Designing an antibody Fv against a ClTI-1-like trypsin inhibitor

The target is a ClTI-1-like trypsin inhibitor from Galeoidea, possibly a single domain (its residues carry no prefix): MGTVRTAPNYSSDEEPDCDDFPDLPVCPMFTKRVCGTDGMTYINRCNLCLYNWLNSAKVKIRYNGFCTKTRGEDEFY

The starting Fv, with heavy (H:) and light (L:) chains each numbered sequentially: VH: DVQLVESGGGLVQPGGSRKLSCSASGFTTGIVVQHWVRQAPEKGLEWVAYISIMGKKKYYADTVKGRFTISRDDPKNTLFLQMTSLRSEDTAMYYCVRKFYDFDGQAFVFWGQGTTLTVSS VL: DIVMTQATSSVPVTPGESVSISCRSSKSFLDDDWGNRLYWFLQRPGQSPQLLIYRVSFRASGVPDRFSGSGSGTAFTLTISRLEAEDVGVYYCMQDGEHVWTFGAGTKLELK

This is the structural model for those sequences.
């Protein structure tokens, strides 16, 4: 089913520090995946920042890597 | 109709202070980085300072570190360069510069007309 | 620190000719995902600089197709085909190190 769009923030959630990316909305293509607080896996931190900008969202980084509980992926319900 | 207008230059004594301003208008995006770039008379371009999109990161050329401070007033859409301990080698035309990309990946770099600072006894 | 070198300071030109301007960086600055962040600017007499080329080879909006950029590694070239009188001025290369800009010394094109 659909992606969890917002989840409660945990104290361990990391701010994405989008000020690191002077070329937004253009992002580098390197892969350093992060799992967002919205349950979505992002290719890298810049792309999470782009999502926040496009959607006026406040997604933070839950942890590095793929989301391990695929709550935001369409493969499960 | 984008416009960047620098002001605040003029004649200053060595060791003096000056604050430059840059007023922006007509920009449809706030996702920009901003720079100060200077050009001494009959010389090339020299990068001076940078402020990030959200204003949290500031970087300076080694030639001005500790003497110059970049800042901004977002409600007034104005960029500043506070200069102290001025030296004759700071004499230059000072440009404010905005860089951004659109959603198609095109880069835009807009320069103001510049304001002249002269540091002389 | 990166140093950008434009070995030629001045080139006398005639409208209609093709001209190439060289720029070298002291080390290869590669963003693995972006390639080189090399820019070219033109400053016409009495004017502020204007962007011509970004990321080595992309023309900025409104820049005529007679301007082209190329290069890789540490060596970059701006080529102007069928030069027009309005193309005179000083050409600067610049490496965008994400936060810090490093300019070359400039290459002046002037009419013979």
């Amino acid at each position: 089913m659909g992606t969890v769009r917002t989840a409660p923030n945990y104290s361990s959630d990391e701010e994405p520090d989008c000020d690191d990316f002077p070329d937004l909305p253009v992002c580098p293509m390197f892969t350093k995946r992060v799992c967002g607080t919205d349950g979505m896996t992002y290719i890298n931190r810049c792309n999470l920042c782009l999502y926040n900008w496009l959607n006026s969202a406040k997604v933070k980084i839950r942890y590095n890597g793929f989301c391990t509980k695929t709550r935001g992926e369409d493969e499960f319900y | 109709d984008v416009q960047l207008v620098e002001s605040g230059g003029g004649l200053v004594q060595p060791g003096g202070s000056r604050k430059l301003s840059c007023s922006a208008s007509g920009f449809t995006t706030g996702i920009v980085v901003q720079h100060w770039v200077r050009q001494a008379p009959e010389k090339g371009l020299e990068w001076v300072a940078y402020i990030s999109i959200m204003g949290k990161k500031k970087y300076y050329a080694d030639t001005v570190k500790g003497r110059f401070t970049i800042s901004r007033d977002d409600p007034k859409n104005t960029l500043f360069l506070q200069m102290t301990s001025l030296r004759s080698e700071d004499t230059a035309m000072y440009y404010c510069v905005r860089k951004f990309y659109d959603f198609d990946g095109q880069a835009f770099v807009f320069w103001g007309q510049g304001t002249t600072l002269t540091v002389s006894s | 620190d990166i140093v950008m070198t434009q070995a030629t300071s001045s080139v006398p030109v005639t409208p209609g000719e093709s001209v190439s301007i060289s720029c070298r960086s002291s080390k290869s600055f590669l963003d693995d995902d972006w390639g080189n962040r090399l820019y070219w600017f033109l400053q016409r007499p009495g004017q502020s600089p204007q962007l011509l080329i970004y990321r080595v080879s992309f023309r900025a909006s409104g820049v005529p197709d007679r301007f082209s950029g190329s290069g890789s590694g540490t060596a970059f070239t701006l080529t102007i085909s069928r030069l027009e009188a309005e193309d005179v001025g000083v050409y600067y290369c610049m490496q965008d190190g994400e936060h810090v800009w490093t300019f070359g010394a400039g290459t002046k094109l002037e009419l013979k």

All structures and binding outcomes here are computational estimates, and none has been measured.

Q: What does H:S52N, in CDR-H2, do to the starting design?

A: Predicted affinity decreases sharply. H:Ser52 hydrogen-bonds to the target's Asp19 and packs against it, while the asparagine design has no reliable pose. The longer amide may not fit where the small hydroxyl does. The starting design remains the incumbent.

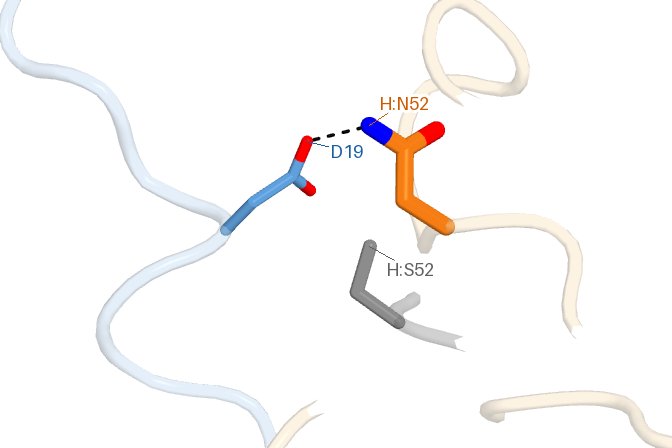
H:S52N beside target Asp19, with the old side chain gray, the new one orange and target residues blue. Each close-up shows one of several predicted models, with close polar atoms joined by dashes; the text follows the consensus of the predictions, so the two can differ.

Q: How does L:D33L, in CDR-L1, compare?

A: Predicted affinity is essentially unchanged, so the incumbent stays. L:Asp33 touches Pro28, Met29 and Phe30 and hydrogen-bonds to the Phe30 backbone. Leucine keeps only the packing on Pro28 and Phe30, and H:Lys57 loses its salt bridge to Asp17. Neither bond appears essential.

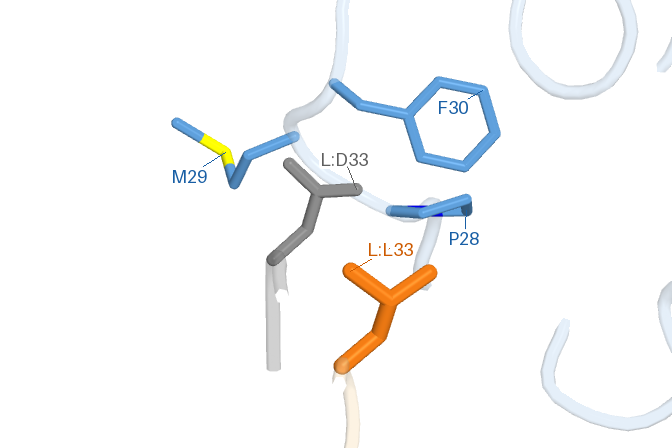
L:D33L with target Pro28, Met29 and Phe30.

Q: What happens when H:K99D in CDR-H3 is paired with L:W34I in CDR-L1?

A: The pair is predicted to destabilize the complex severely and is dropped. In the incumbent, H:Lys99 forms a salt bridge with Asp23, and L:Trp34 lies against Asp23, Val26, Cys27 and Pro28. The new design cannot be placed with confidence. Charge repulsion, loss of the broad ring, or both could be responsible.

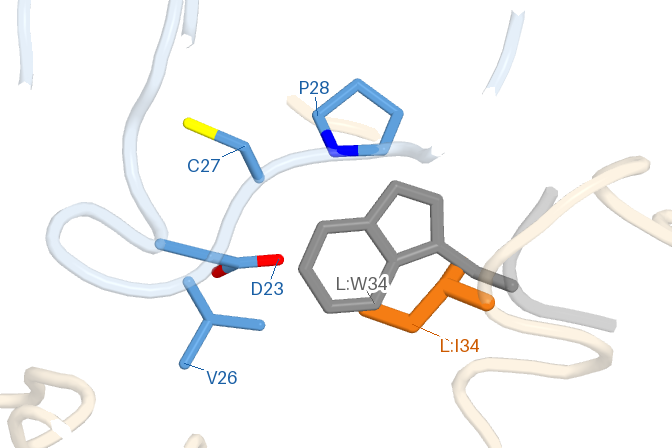
L:W34I laid onto the earlier pose, with target Asp23, Val26, Cys27 and Pro28.

Q: How does a design with H:I53G in CDR-H2 and H:Y101N in CDR-H3 fare?

A: Predicted affinity barely moves, and neither edit is kept. Glycine retains the backbone hydrogen bond to Asp19 but loses isoleucine's packing on Pro22. Asparagine touches Asp23 and Val26, as tyrosine does, and adds hydrogen bonds to Asp23. Elsewhere, H:Ile31 gains a backbone bond to Leu24 and H:Gly55 loses one to Asp19. Gains and losses may cancel.

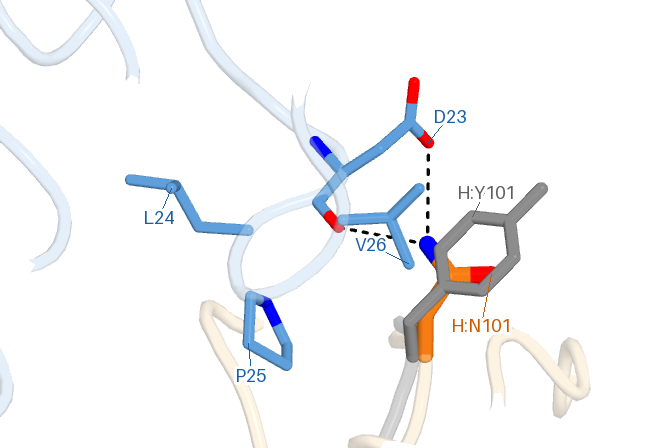
H:Y101N with target Asp23, Leu24, Pro25 and Val26.

Q: What is the effect of H:I31W, in CDR-H1?

A: Predicted affinity increases, making this design the incumbent. Isoleucine touches Leu24 and Trp53, and tryptophan extends that contact to Pro25 and Leu50. Its large ring probably buries more of this hydrophobic patch.

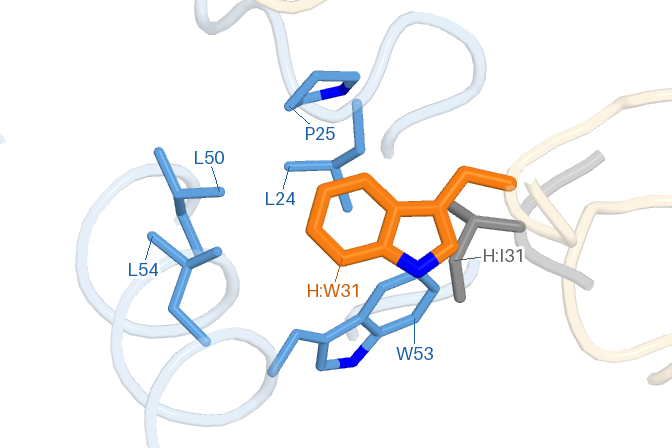
H:I31W among target Leu24, Pro25, Leu50, Trp53 and Leu54.

Q: With H:Trp31 in place, what does L:W34Y do?

A: It is predicted to destabilize the complex greatly, so tryptophan stays. Tyrosine still reaches Asp23 and Pro28 but loses Val26 and Cys27, and CDR-H2 gives up some contact with Asp19. A single ring seems too small to cover this stretch of target loop.

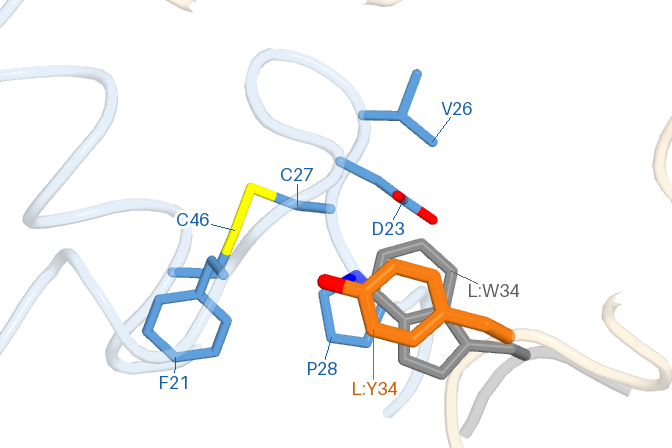
L:W34Y near target Asp23, Val26, Cys27 and Pro28.

Q: And if L:W34Y comes with H:D102M, in CDR-H3?

A: Again predicted affinity decreases steeply, and the incumbent stands. Methionine only grazes Pro25 and Val26, just as aspartate does, while tyrosine misses Val26 and Cys27 as before. Since L:W34Y causes a large drop alone, it is the likely cause here.

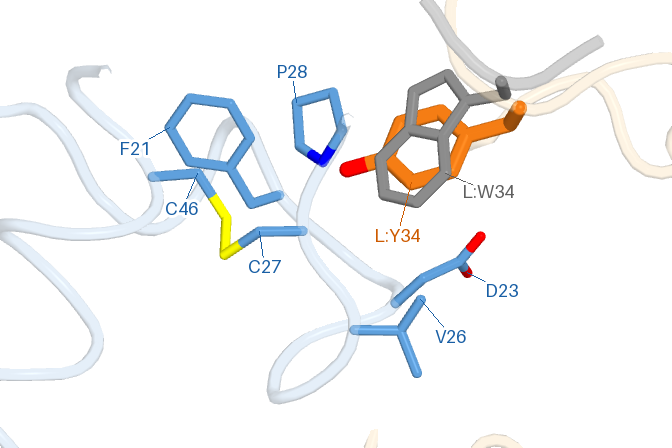
L:W34Y in the paired design, with target Asp23, Val26, Cys27 and Pro28.

Q: What follows from H:I53H, in CDR-H2?

A: This edit is predicted to stabilize the complex and joins the incumbent. Histidine keeps the backbone bond to Asp19 but gives up isoleucine's packing on Pro22 and Trp53. Meanwhile H:Trp31 trades Pro25 for Cys18 and Pro22 and hydrogen-bonds to the Phe21 backbone. The benefit may therefore be indirect, through a better-seated tryptophan.

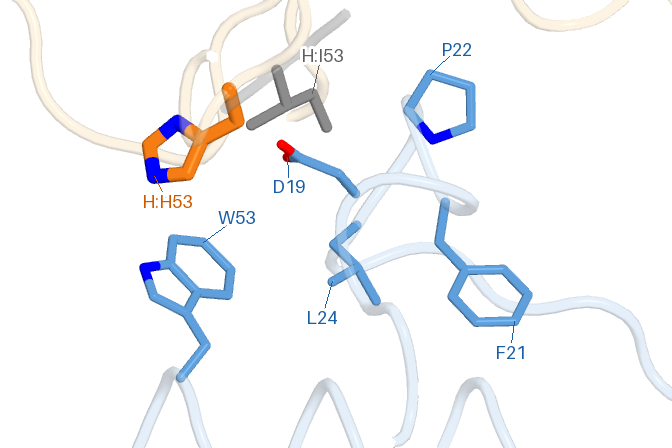
H:I53H with target Asp19, Phe21, Pro22, Leu24 and Trp53.

Q: How do H:D102I in CDR-H3 and L:D33G in CDR-L1 perform together?

A: Predicted affinity increases, and the incumbent takes both edits. Position H:102 only brushes Pro25 before and after, and L:33 exchanges packing on Phe30 for a faint touch on Met29. The gains appear next door. L:Asp32 now packs against Pro28 and forms a backbone-to-backbone bond with Met29, while L:Trp34 leaves Pro28 and bonds to the Cys27 backbone.

Glycine may let CDR-L1 settle differently, and removing two negative charges may suit this acidic target loop. Neither edit is tested alone, so the credit cannot be divided.

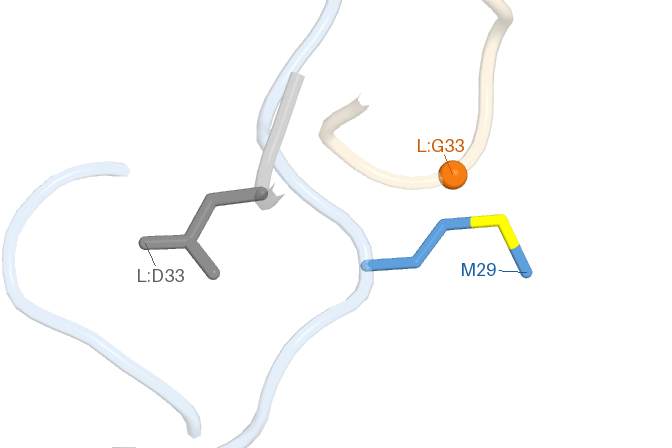
L:D33G near target Met29, with the old binder laid onto the new pose.

Q: What does H:H53G do to this incumbent?

A: Predicted affinity decreases, so histidine remains. The backbone bond to Asp19 survives, and only the packing of H:Lys57 on Asp20 is lost, which explains little. Glycine may leave CDR-H2 too flexible. Its earlier neutral showing was against isoleucine and alongside another edit.

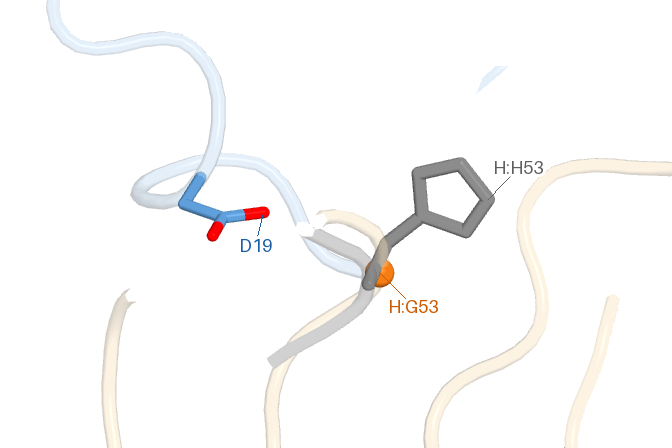
H:H53G beside target Asp19.

Q: What about H:G55R, in the same loop?

A: The complex is predicted to be about as stable as before, and the edit is not adopted. Both residues bond to Asp19 through the backbone. Arginine finds no salt bridge, suggesting that extra positive charge does little without a partner.

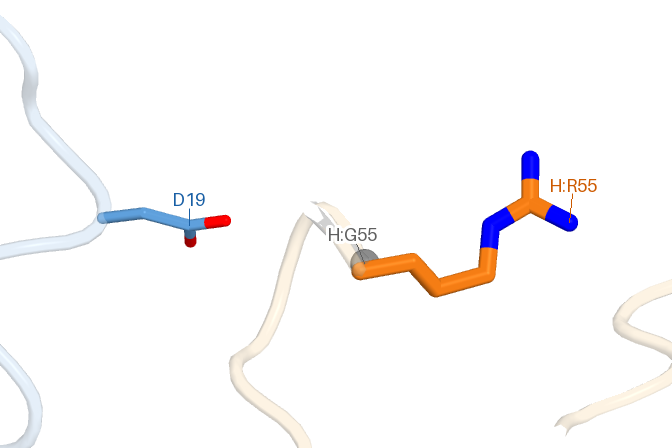
H:G55R beside target Asp19.

Q: What results from H:F103N in CDR-H3 with L:D32S in CDR-L1?

A: Together they are predicted to destabilize the complex and are set aside. Phenylalanine rests on Pro25, Trp53 and Leu54, whereas asparagine merely skims Pro25. Serine loses aspartate's contacts with Pro28 and Met29 and only brushes Phe30. L:Trp34 also loses its Cys27 hydrogen bond, and L:Arg55 its salt bridge to Asp23. Either less hydrophobic burial or a shifted CDR-L1 could account for the drop.

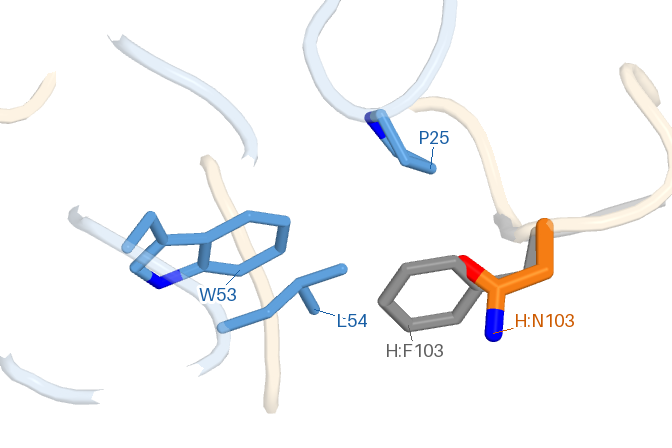
H:F103N with target Pro25, Trp53 and Leu54.

Q: How does the incumbent respond to H:M54P in CDR-H2 plus L:G33R in CDR-L1?

A: There is a large decrease in predicted affinity, and both edits are discarded. No dependable pose emerges. H:Met54 packs against Asp19 and bonds to it through the backbone, and proline lacks the amide hydrogen to donate such a bond. Arginine might also crowd the spot where glycine grazes Met29. The two effects cannot be separated.

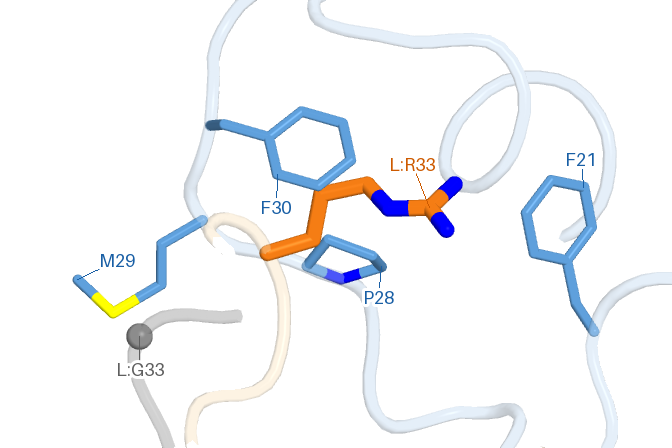
L:G33R laid onto the earlier pose, with target Phe21, Pro28, Met29 and Phe30.

Q: What does H:M54K do on its own?

A: Predicted affinity holds roughly level, leaving the incumbent in place. Lysine preserves methionine's backbone bond and packing with Asp19, though L:Glu98 slips off Pro22. The backbone seems to matter more here than side-chain charge.

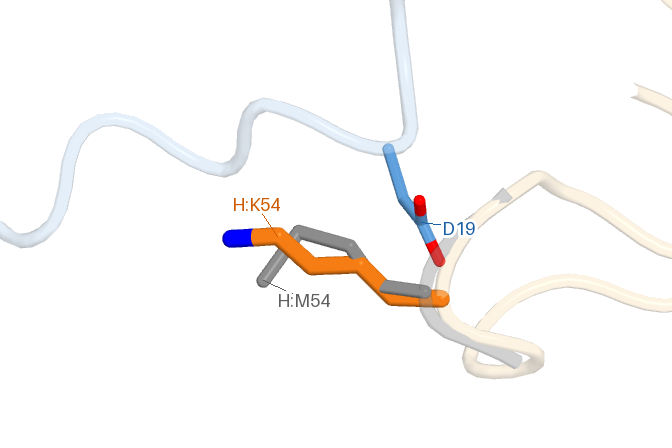
H:M54K beside target Asp19.

Q: What comes of H:W31N in CDR-H1 with H:K99A in CDR-H3?

A: The predicted result is a strongly destabilized complex, so neither is retained. Asparagine bonds to the backbones of Phe21 and Pro22 and still touches Leu24, but loses tryptophan's packing on Cys18, Pro22 and Trp53. Alanine forfeits the Asp23 salt bridge and makes no lasting contact. Both losses plausibly contribute.

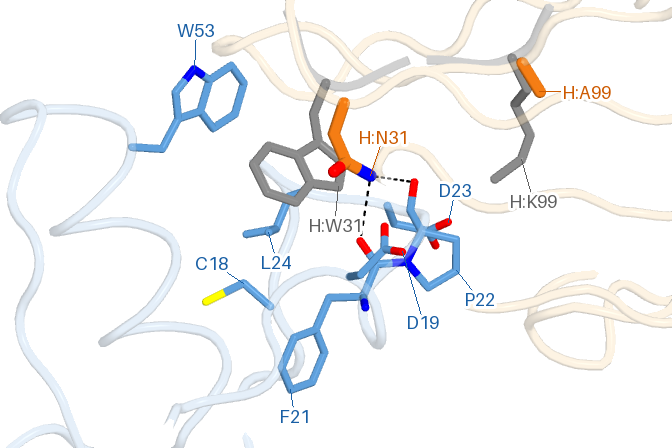
H:W31N and H:K99A with target Cys18, Phe21, Pro22, Asp23, Leu24 and Trp53.

The best design overall carries H:I31W, H:I53H, H:D102I and L:D33G. Its modelled interface is confident, and its predicted affinity is far above that of the start: VH: DVQLVESGGGLVQPGGSRKLSCSASGFTTGWVVQHWVRQAPEKGLEWVAYISHMGKKKYYADTVKGRFTISRDDPKNTLFLQMTSLRSEDTAMYYCVRKFYIFDGQAFVFWGQGTTLTVSS VL: DIVMTQATSSVPVTPGESVSISCRSSKSFLDDGWGNRLYWFLQRPGQSPQLLIYRVSFRASGVPDRFSGSGSGTAFTLTISRLEAEDVGVYYCMQDGEHVWTFGAGTKLELK

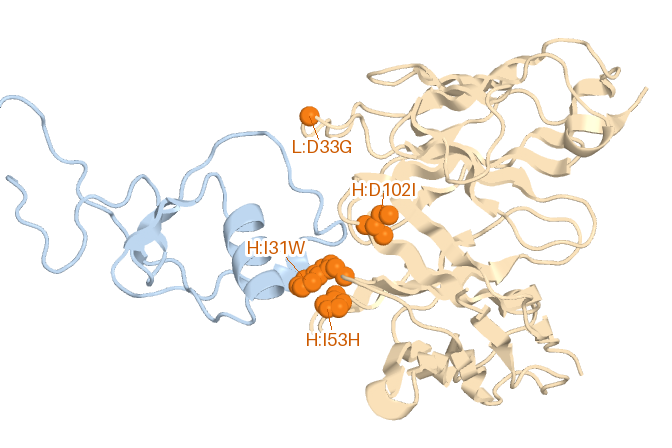
The final complex, with the target pale blue, the binder pale orange and side chains that differ from the start as orange spheres.

On this target, the predictions favor broad aromatic side chains against the nonpolar surfaces: H:Trp31 over Cys18, Pro22, Leu24 and Trp53, and L:Trp34 along Val26, Cys27 and Met29. H:Phe103 on Pro25, Trp53 and Leu54 fits the pattern, though it is changed only in a pair.

Around Asp19, they favor a small hydroxyl at H:52, histidine at H:53 and an intact run of backbone hydrogen bonds from H:53 to H:56, with some side-chain freedom at H:54 and H:55. Positive charge appears useful where it has a partner: H:Lys57 with Asp17 and Asp20, and H:Lys99, L:Arg37 and L:Arg55 with Asp23. H:Ile102 and L:Gly33 are favored together, with L:Asp32 lying against Pro28 and Met29.

The clearest edits to avoid are asparagine at H:52, tyrosine at L:34 and, less severely, glycine in place of H:His53. Paired edits also caution against removing H:Lys99, shrinking the interface aromatics at H:31 and H:103, or putting proline into the loop that holds Asp19.